Substitutions in an antibody Fv modelled against Histophilus somni L-fucose mutarotase

The starting design was a 225-residue antibody Fv that sat against helices and neighbouring loops of L-fucose mutarotase from Histophilus somni, with both variable domains touching the target. All structures and outcomes described here came from computation, not from experiment.

Target sequence: MLKGIHPAISPDLLKILAEMGHGDELVLSDAHFPAHQLHHKVVRADGISINSLLTGIAPLFEFDTYTEAPLIMMQAVEGDSLDPAVEQSYLQTIKSAVGNVPKLARMDRFAFYERAKQAYAVVITGETAKYGNIIIKKGVTPVK

Starting design: VH: QITLKESGPTLVKPTQTLTLTCTFSGFPLNPVHLAISWIRQPPGKALEWLASIMYDDDKAYNPSLKSRLTVTKDTSKNQVVLTMTNMDPVDTATYYCARTESTKFDYWGQGTLVTVSS VL: DIQMTQSPSSLSTSVGDRVTITCRASQDIEKFLAWYQQKPGKAPKLLIYDASKLQSGVASRFSGSGSGTDFTFTISSLQPEDVATYFCQQVSLTPITFGQGTKLEIK

Modelled complex:
């Protein structure tokens, strides 16, 4: 483990975060997501929640400002009552790390799958919340 | 060759329950990105999506009709069944089943006209 | 719900003419839009998916463009067999919704 790097971030994930360019997207998926069917670059974060990953990622990650919605989540079917709480927890985690809440959009499961195929990588997590999947889009990291 | 065919009653009385079966062949329904969707079209009107049942048995329903709709599948028989309760004459339409492959409805059944009248 | 508005509602033109039909979504649907052709008494036929991708087996005179909220469907040179109703479909969010259609006729 490295000083200043959250323990939830594996060496493979840290490499992915550093490799991503402006406009590249990263999928943080729930445990049931068909990551290996959809993408050739899958990083496993078994047993780690998306909130834990966001806590570690958000301080290292500049969210894109050239898109209307740098955050994308999958639409819950039938208006699942747990879905608003999942969204709120992810947004609060990001707000705590970067001071504001980037815009978020929803999309249908199969539209989300198509977007995930084009991502830089997919991180399959231990997230158990139904429809707990989020795509994050990288902006330009400022250099001092 | 991929085919889908709708079967069920063509005449239903008001308040009765409609049960339609979609029998498909030429593909299994267990691959990722596959679903079967039900769509209806009243005579001379726009298409209306009713429900979808996905490869992993997850289901989505049109919220305007959700309390009246049930969709189930039997993969051993290559069948998907739509049930719609409390039929009304405004539900008179051609009912289609279609294969959903990712973001497209690429194969459709020929449709079955269901008339709801006394 | 995402409403899909097509224009025009009907169109009459000559064989060989370029045909343009537009579809507007009530909110951003990215590229998650499809175009269908429907002839009387027949099931819809998929022509274009993901806004601009041509379905296998569909003639190259059909094309689509656009993203976000504004989309265009084009027939580069109208053929007699293209007489049909054309409609768009969004698949960005449930409920999946369709445009009301554009009835295309030959003068």
């Amino acid at each position: 483990m490295l000083k200043g790097i959250h323990p939830a971030i594996s060496p493979d994930l840290l490499k992915i975060l550093a490799e991503m360019g402006h406009g590249d997207e990263l999928v943080l998926s729930d445990a049931h997501f068909p990551a290996h069917q959809l993408h050739h670059k899958v990083v496993r974060a078994d047993g780690i929640s998306i909130n834990s990953l966001l806590t570690g990622i958000a301080p290292l990650f500049e969210f894109d400002t050239y898109t209307e919605a740098p955050l994308i989540m999958m639409q819950a079917v039938e208006g699942d009552s747990l879905d608003p709480a999942v969204e709120q927890s992810y947004l609060q985690t990001i707000k705590s790390a970067v001071g504001n809440v980037p815009k978020l959009a929803r999309m249908d499961r199969f539209a989300f799958y198509e977007r995930a195929k084009q991502a830089y990588a997919v991180v399959i997590t231990g997230e158990t919340a139904k429809y707990g999947n989020i795509i994050i889009k990288k902006g330009v990291t400022p250099v001092k | 060759q991929i085919t889908l065919k709708e079967s069920g009653p063509t005449l239903v009385k008001p308040t009765q329950t409609l049960t339609l079966t979609c029998t498909f062949s030429g593909f299994p329904l267990n691959p990722v990105h596959l679903a079967i969707s039900w769509i209806r079209q009243p005579p001379g009107k726009a298409l209306e999506w009713l429900a979808s049942i996905m490869y992993d048995d997850d289901k989505a329903y049109n919220p305007s009709l959700k309390s009246r709709l049930t969709v189930t599948k039997d993969t051993s028989k290559n069948q998907v069944v739509l049930t719609m309760t409390n039929m009304d004459p405004v539900d008179t339409a051609t009912y289609y089943c279609a294969r959903t492959e990712s973001t497209k409805f690429d194969y459709w059944g020929q449709g079955t006209l269901v008339t709801v009248s006394s | 719900d995402i409403q899909m508005t097509q224009s025009p509602s009907s169109l009459s033109t000559s064989v060989g003419d370029r045909v343009t039909i537009t579809c507007r979504a009530s909110q951003d649907i990215e590229k998650f839009l499809a175009w269908y052709q429907q002839k009387p008494g027949k099931a819809p036929k998929l022509l274009i998916y993901d806004a601009s991708k041509l379905q296998s087996g569909v003639a190259s005179r059909f094309s689509g463009s656009g993203s976000g909220t504004d989309f265009t469907f084009t027939i580069s040179s109208l053929q007699p067999e293209d007489v049909a109703t054309y409609f768009c479909q969004q698949v960005s969010l449930t409920p999946i919704t369709f445009g009301q259609g554009t009835k295309l006729e030959i003068k």

Binder residues carry the prefix H: (heavy chain) or L: (light chain), and unprefixed residues belong to the target. Numbering is sequential along each chain and follows no antibody scheme.

In the starting model, H:Ala35, H:Met54 and H:Thr100 gathered around Phe110, while H:Asp56 and H:Asp58 formed salt bridges with Arg109. H:Tyr55 hydrogen-bonded to Tyr113, and H:Ser102 to Glu114. The light chain added a salt bridge to Arg115 and hydrogen bonds to Gln75 and Asp108. Each trial made one substitution in the current lead, initially this design, and was judged against that lead.

Trial 1 made H:H33M in CDR-H1, where the histidine only grazed Phe110. For this variant, binding was predicted to improve, and it became the current lead. H:Met33 lay against Leu38, Tyr113 and Glu114, and H:Tyr55 gained a hydrogen bond to Arg109, although some packing was lost elsewhere. The flexible, nonpolar methionine probably reached a surface that the rigid imidazole ring could not fit.

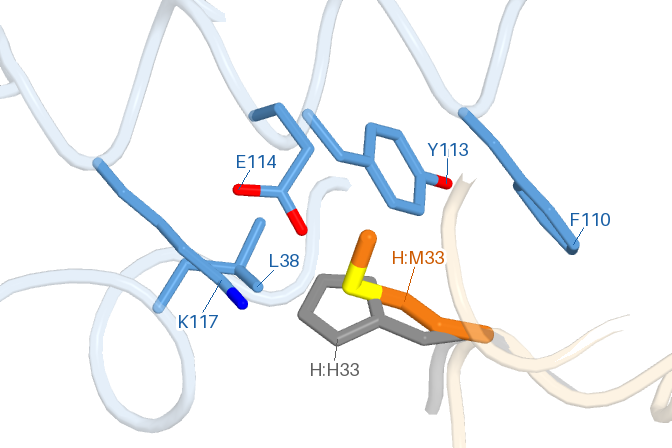
H:H33M, with the old side chain in gray, the new one in orange, and target residues Leu38, Phe110, Tyr113, Glu114 and Lys117 in blue. Only one of the repeated predictions is pictured each time, with dashes for its possible hydrogen bonds; the description keeps to bonds found in a majority of the models.

Trial 2 made L:T94A in CDR-L3, where the threonine hydrogen-bonded to Gln75 through both backbone and side chain. Binding was expected to be on par with the current lead's, so the threonine stayed. Alanine kept the backbone bond, which suggested that the hydroxyl contributed little.

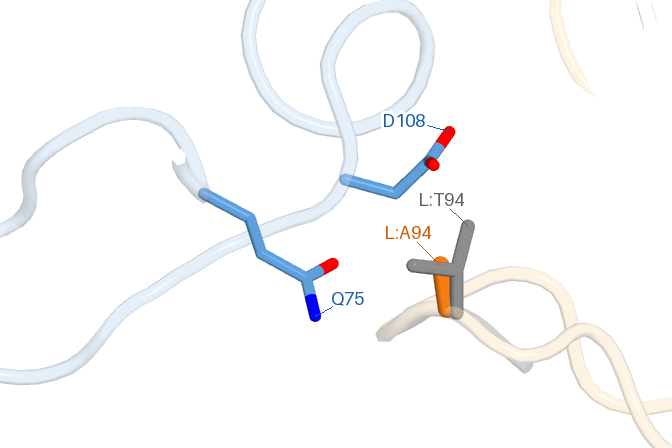
L:T94A with target residues Gln75 and Asp108.

Trial 3 made H:T103N in CDR-H3, replacing a threonine that rested on Phe110 and Ala111. With this substitution, predicted affinity fell sharply, and the variant was dropped. Asparagine made only glancing contact with Phe110 and Glu114, and H:Tyr55 lost its hold on Arg109 and Phe110. The branched, methyl-bearing threonine likely suited this nonpolar patch better than an amide, which is costly to bury without hydrogen-bond partners.

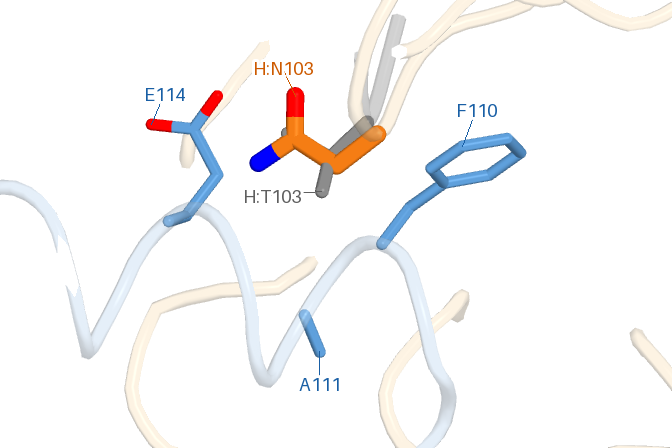
H:T103N with target residues Phe110, Ala111 and Glu114.

Trial 4 made H:V32H in CDR-H1, where valine sat against Pro34 and Gln37. Introducing histidine greatly decreased the computed affinity, and the current lead stood. The ring scarcely reached Gln37. Its neighbour H:Met33 moved off Tyr113 and Glu114 onto Pro34 and Gln37, so the cost may have come from disturbing the loop as well as from losing the valine's own packing.

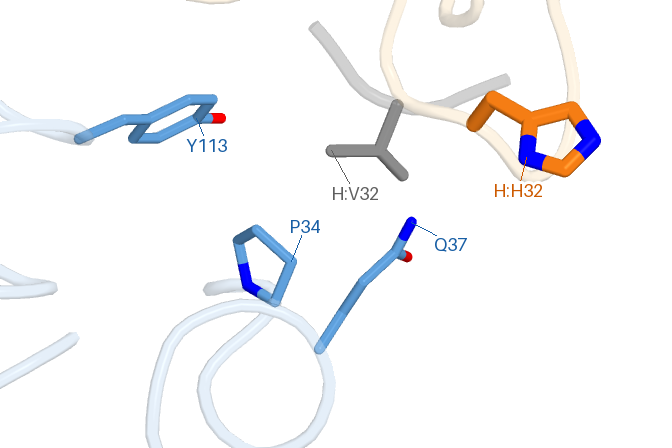
H:V32H with target residues Pro34, Gln37 and Tyr113.

Trial 5 made H:M54W in CDR-H2, where methionine lay across Arg109 and Phe110. Modelled binding deteriorated, and the substitution was not kept. Tryptophan retained both contacts and added Val77, but H:Tyr55 lost its hydrogen bond to Arg109 and its packing against Phe110, while H:Asp58 came near the like-charged Asp80. The bulky indole seemed to gain its extra contact at its neighbours' expense.

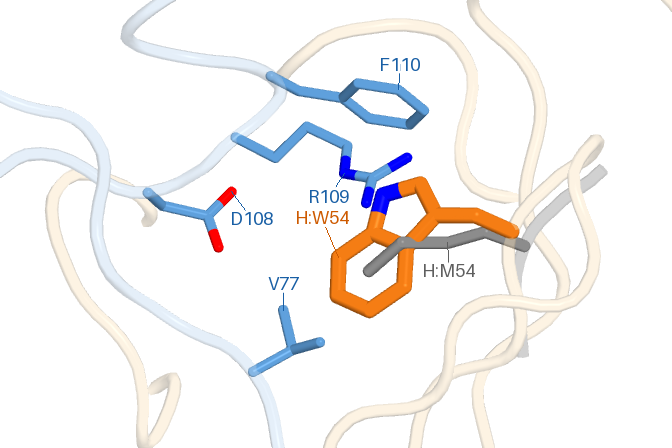
H:M54W with target residues Val77, Asp108, Arg109 and Phe110.

Trial 6 made H:M54Y, replacing the same methionine beside Arg109 and Phe110. Binding was expected to be slightly stronger, and this variant became the current lead. Tyrosine touched the same residues, while H:Val32 gained contact with Tyr113 and H:Thr100 regained Phe110. A single aromatic ring plausibly offered a flat face to the arginine and phenylalanine without the disruption caused by tryptophan.

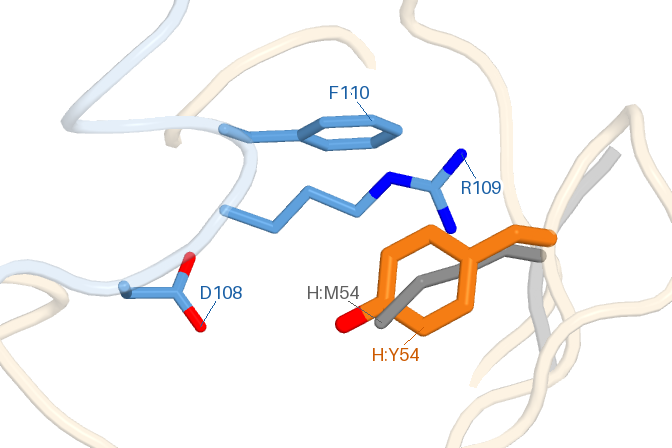
H:M54Y with target residues Asp108, Arg109 and Phe110.

Trial 7 made L:S92V in CDR-L3, where the serine's backbone hydrogen-bonded to the backbone of Asp108. With valine in place, predicted affinity held steady, and the serine was retained. The bond survived, as suits an interaction that needs no side chain. New CDR-H2 contacts may have offset the loss of L:Leu93 packing against Gln75 and Met107.

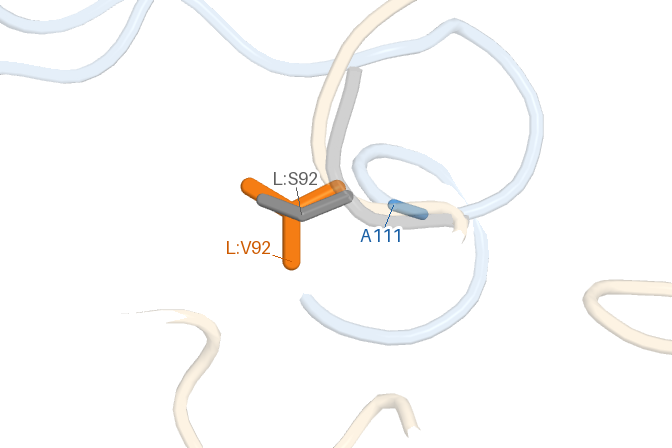
L:S92V with target residue Ala111.

Trial 8 made H:V32H again, now alongside H:Tyr54, with the valine touching Pro34, Gln37 and Tyr113. Introducing histidine decreased the modelled affinity, and it was set aside. As before, it only brushed Gln37, and H:Met33 traded Tyr113 and Glu114 for Pro34 and Gln37. The recurrence supported the inference that valine helped keep the methionine in place.

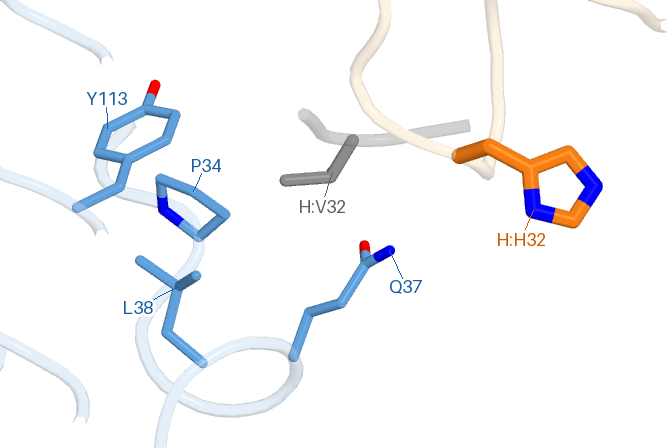
H:V32H with target residues Pro34, Gln37, Leu38 and Tyr113.

Trial 9 made L:E30Y in CDR-L1, where glutamate formed a salt bridge with Arg115. Binding was predicted to persist essentially unchanged, and the current lead stood. Tyrosine leaned on Arg115 instead, while H:Tyr55 lost its hydrogen bond to Tyr113. Arginine can partner either a carboxylate or an aromatic ring, and here the exchange appeared to come out even.

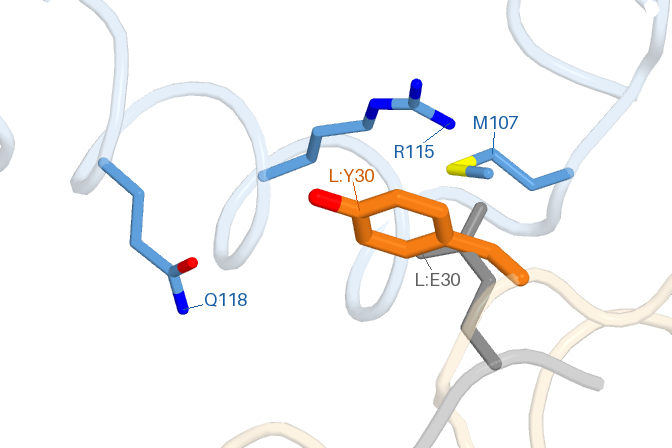
L:E30Y with target residues Met107, Arg115 and Gln118.

Trial 10 made H:S102G in CDR-H3, where serine hydrogen-bonded to Glu114. Expected binding was comparable to the current lead's, and the change was not adopted. Glycine lacked the bond and merely skimmed Phe110 and Glu114. The bond was perhaps worth little because water can also satisfy a glutamate, or a new backbone bond from H:Tyr61 to Glu78 may have compensated.

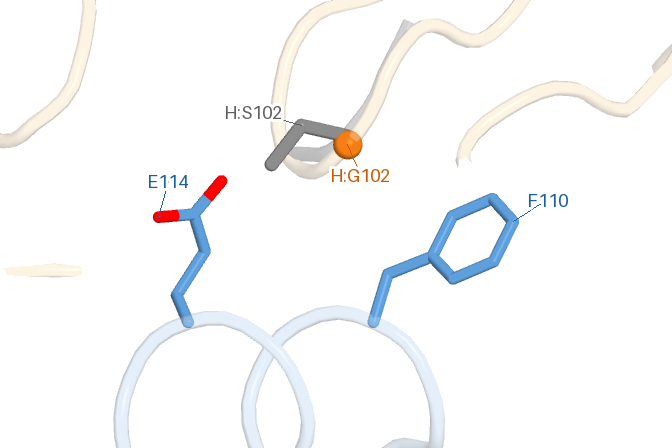
H:S102G with target residues Phe110 and Glu114.

Trial 11 made L:T94N, replacing the threonine whose backbone and hydroxyl both bonded to Gln75. With asparagine there, computed affinity stayed level, and the threonine remained. The backbone bond persisted, and the new amide hydrogen-bonded to Asp108. Together with the alanine result, this suggested that the position acted mainly through its backbone.

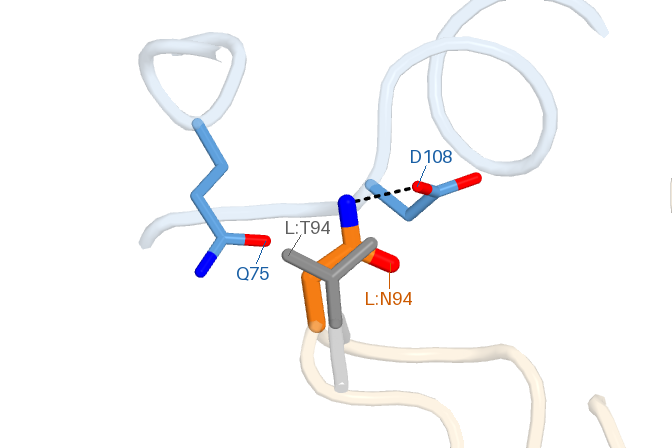
L:T94N with target residues Gln75 and Asp108.

Trial 12 made H:V32Y at the valine that contacted Pro34, Gln37 and Tyr113. Introducing tyrosine lowered the predicted affinity, and it was not carried forward. The ring kept these contacts and reached Leu38, but H:Met33 lost Leu38 and Glu114 while picking up Phe110. Like histidine, the larger side chain apparently displaced its neighbour, outweighing its own broader contact.

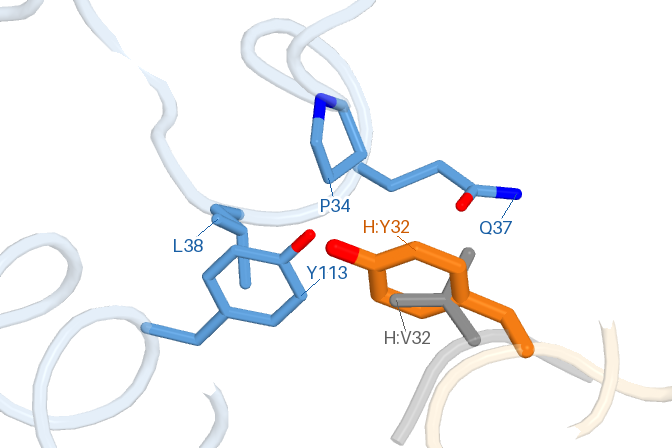
H:V32Y with target residues Pro34, Gln37, Leu38 and Tyr113.

Trial 13 made L:V91S in CDR-L3, where valine had only marginal contact with Asp108 and Ala111. Modelled binding improved slightly, and the variant became the current lead. Serine engaged those residues no more closely. Elsewhere, H:Thr103 gained packing against Ala111, and H:Ala35 eased away from Phe110. These contacts did not clearly explain the gain.

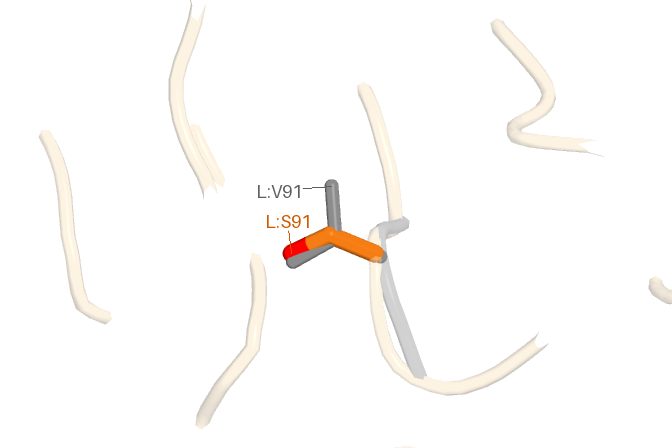
L:V91S, with no target residue close enough to be drawn.

Trial 14 made L:I96Y in CDR-L3, where isoleucine had no consistent contact with the target. Binding was expected to roughly match the current lead's, so the isoleucine stayed. Tyrosine lay against Asp108 and hydrogen-bonded to it, but H:Thr100 left Phe110 and L:Asp50 approached the like-charged Glu114. These effects may have cancelled.

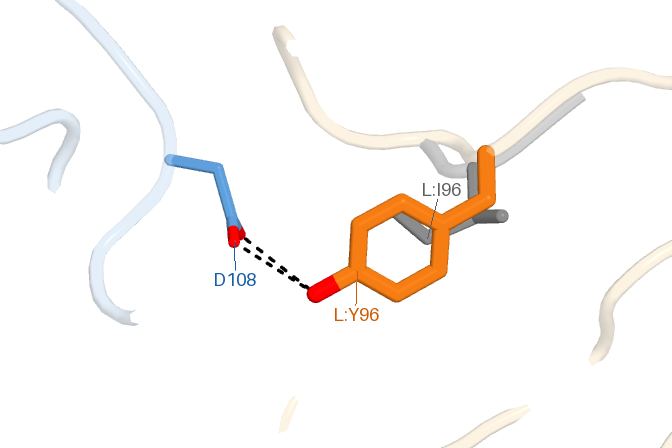
L:I96Y with target residue Asp108.

Trial 15 made H:A35W in CDR-H1, where alanine now lay just within reach of Phe110. With tryptophan at this position, predicted affinity fell, and the variant was discarded. The Fv adopted a different pose, with H:Trp35 against Pro84 and Gln88. The original arrangement probably had no room for an indole, so the alanine's light contact was a poor guide to the space available.

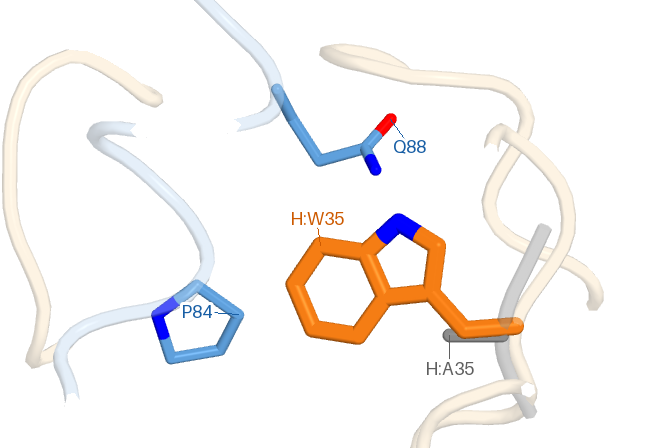
H:A35W with target residues Pro84 and Gln88, the old binder being laid onto the new pose.

Trial 16 made L:F32M in CDR-L1, where phenylalanine covered Ala111 and Glu114. Introducing methionine left the computed affinity about the same, and the current lead was kept. Methionine only grazed Met107 and Ala111, and some heavy-chain packing was lost, including that of H:Tyr54 against Arg109. The contacts did not explain why these losses were tolerated.

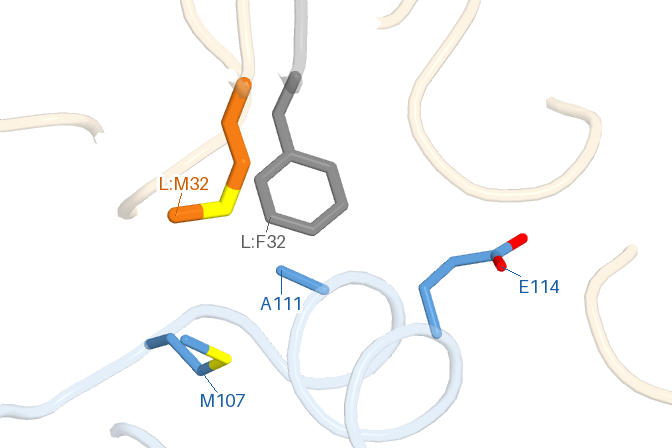
L:F32M with target residues Met107, Ala111 and Glu114.

The best design overall was the variant from trial 13, carrying H:H33M, H:M54Y and L:V91S. It was predicted to bind far better than the starting design, although its interface was modelled with only moderate confidence.

Final design: VH: QITLKESGPTLVKPTQTLTLTCTFSGFPLNPVMLAISWIRQPPGKALEWLASIYYDDDKAYNPSLKSRLTVTKDTSKNQVVLTMTNMDPVDTATYYCARTESTKFDYWGQGTLVTVSS VL: DIQMTQSPSSLSTSVGDRVTITCRASQDIEKFLAWYQQKPGKAPKLLIYDASKLQSGVASRFSGSGSGTDFTFTISSLQPEDVATYFCQQSSLTPITFGQGTKLEIK

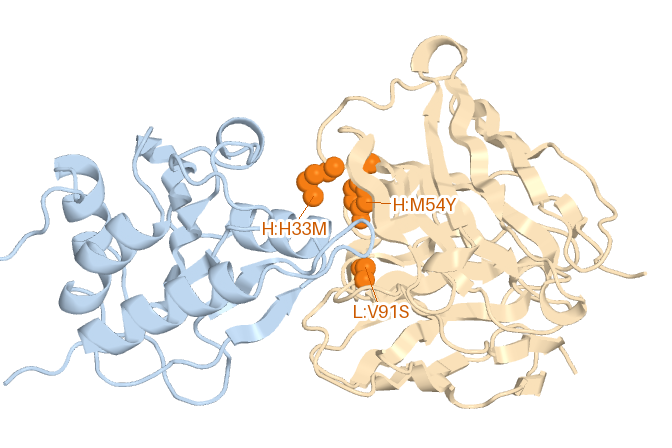
The whole final complex, with the target in pale blue, the binder in pale orange and the side chains that differ from the start as orange spheres.

Overall, the predictions favoured a binder whose heavy chain fitted closely around Arg109, Phe110, Ala111, Tyr113 and Glu114. They preferred a compact nonpolar side chain at H:32, a flexible nonpolar one at H:33 reaching Leu38 and Tyr113, threonine over asparagine at H:103 and, by a small margin, tyrosine at H:54. H:Tyr55, H:Asp56 and H:Asp58 supplied hydrogen bonds and complementary charge to Arg109, although none was varied. On the light chain, serine was slightly preferred at L:91, the backbones of L:92 and L:94 bonded to Asp108 and Gln75 with every side chain tried, and L:30, L:32 and L:96 each tolerated a replacement. The predictions disfavoured histidine or tyrosine at H:32, tryptophan at H:35 or H:54, and an amide at H:103, changes that unsettled neighbouring contacts or altered the whole pose.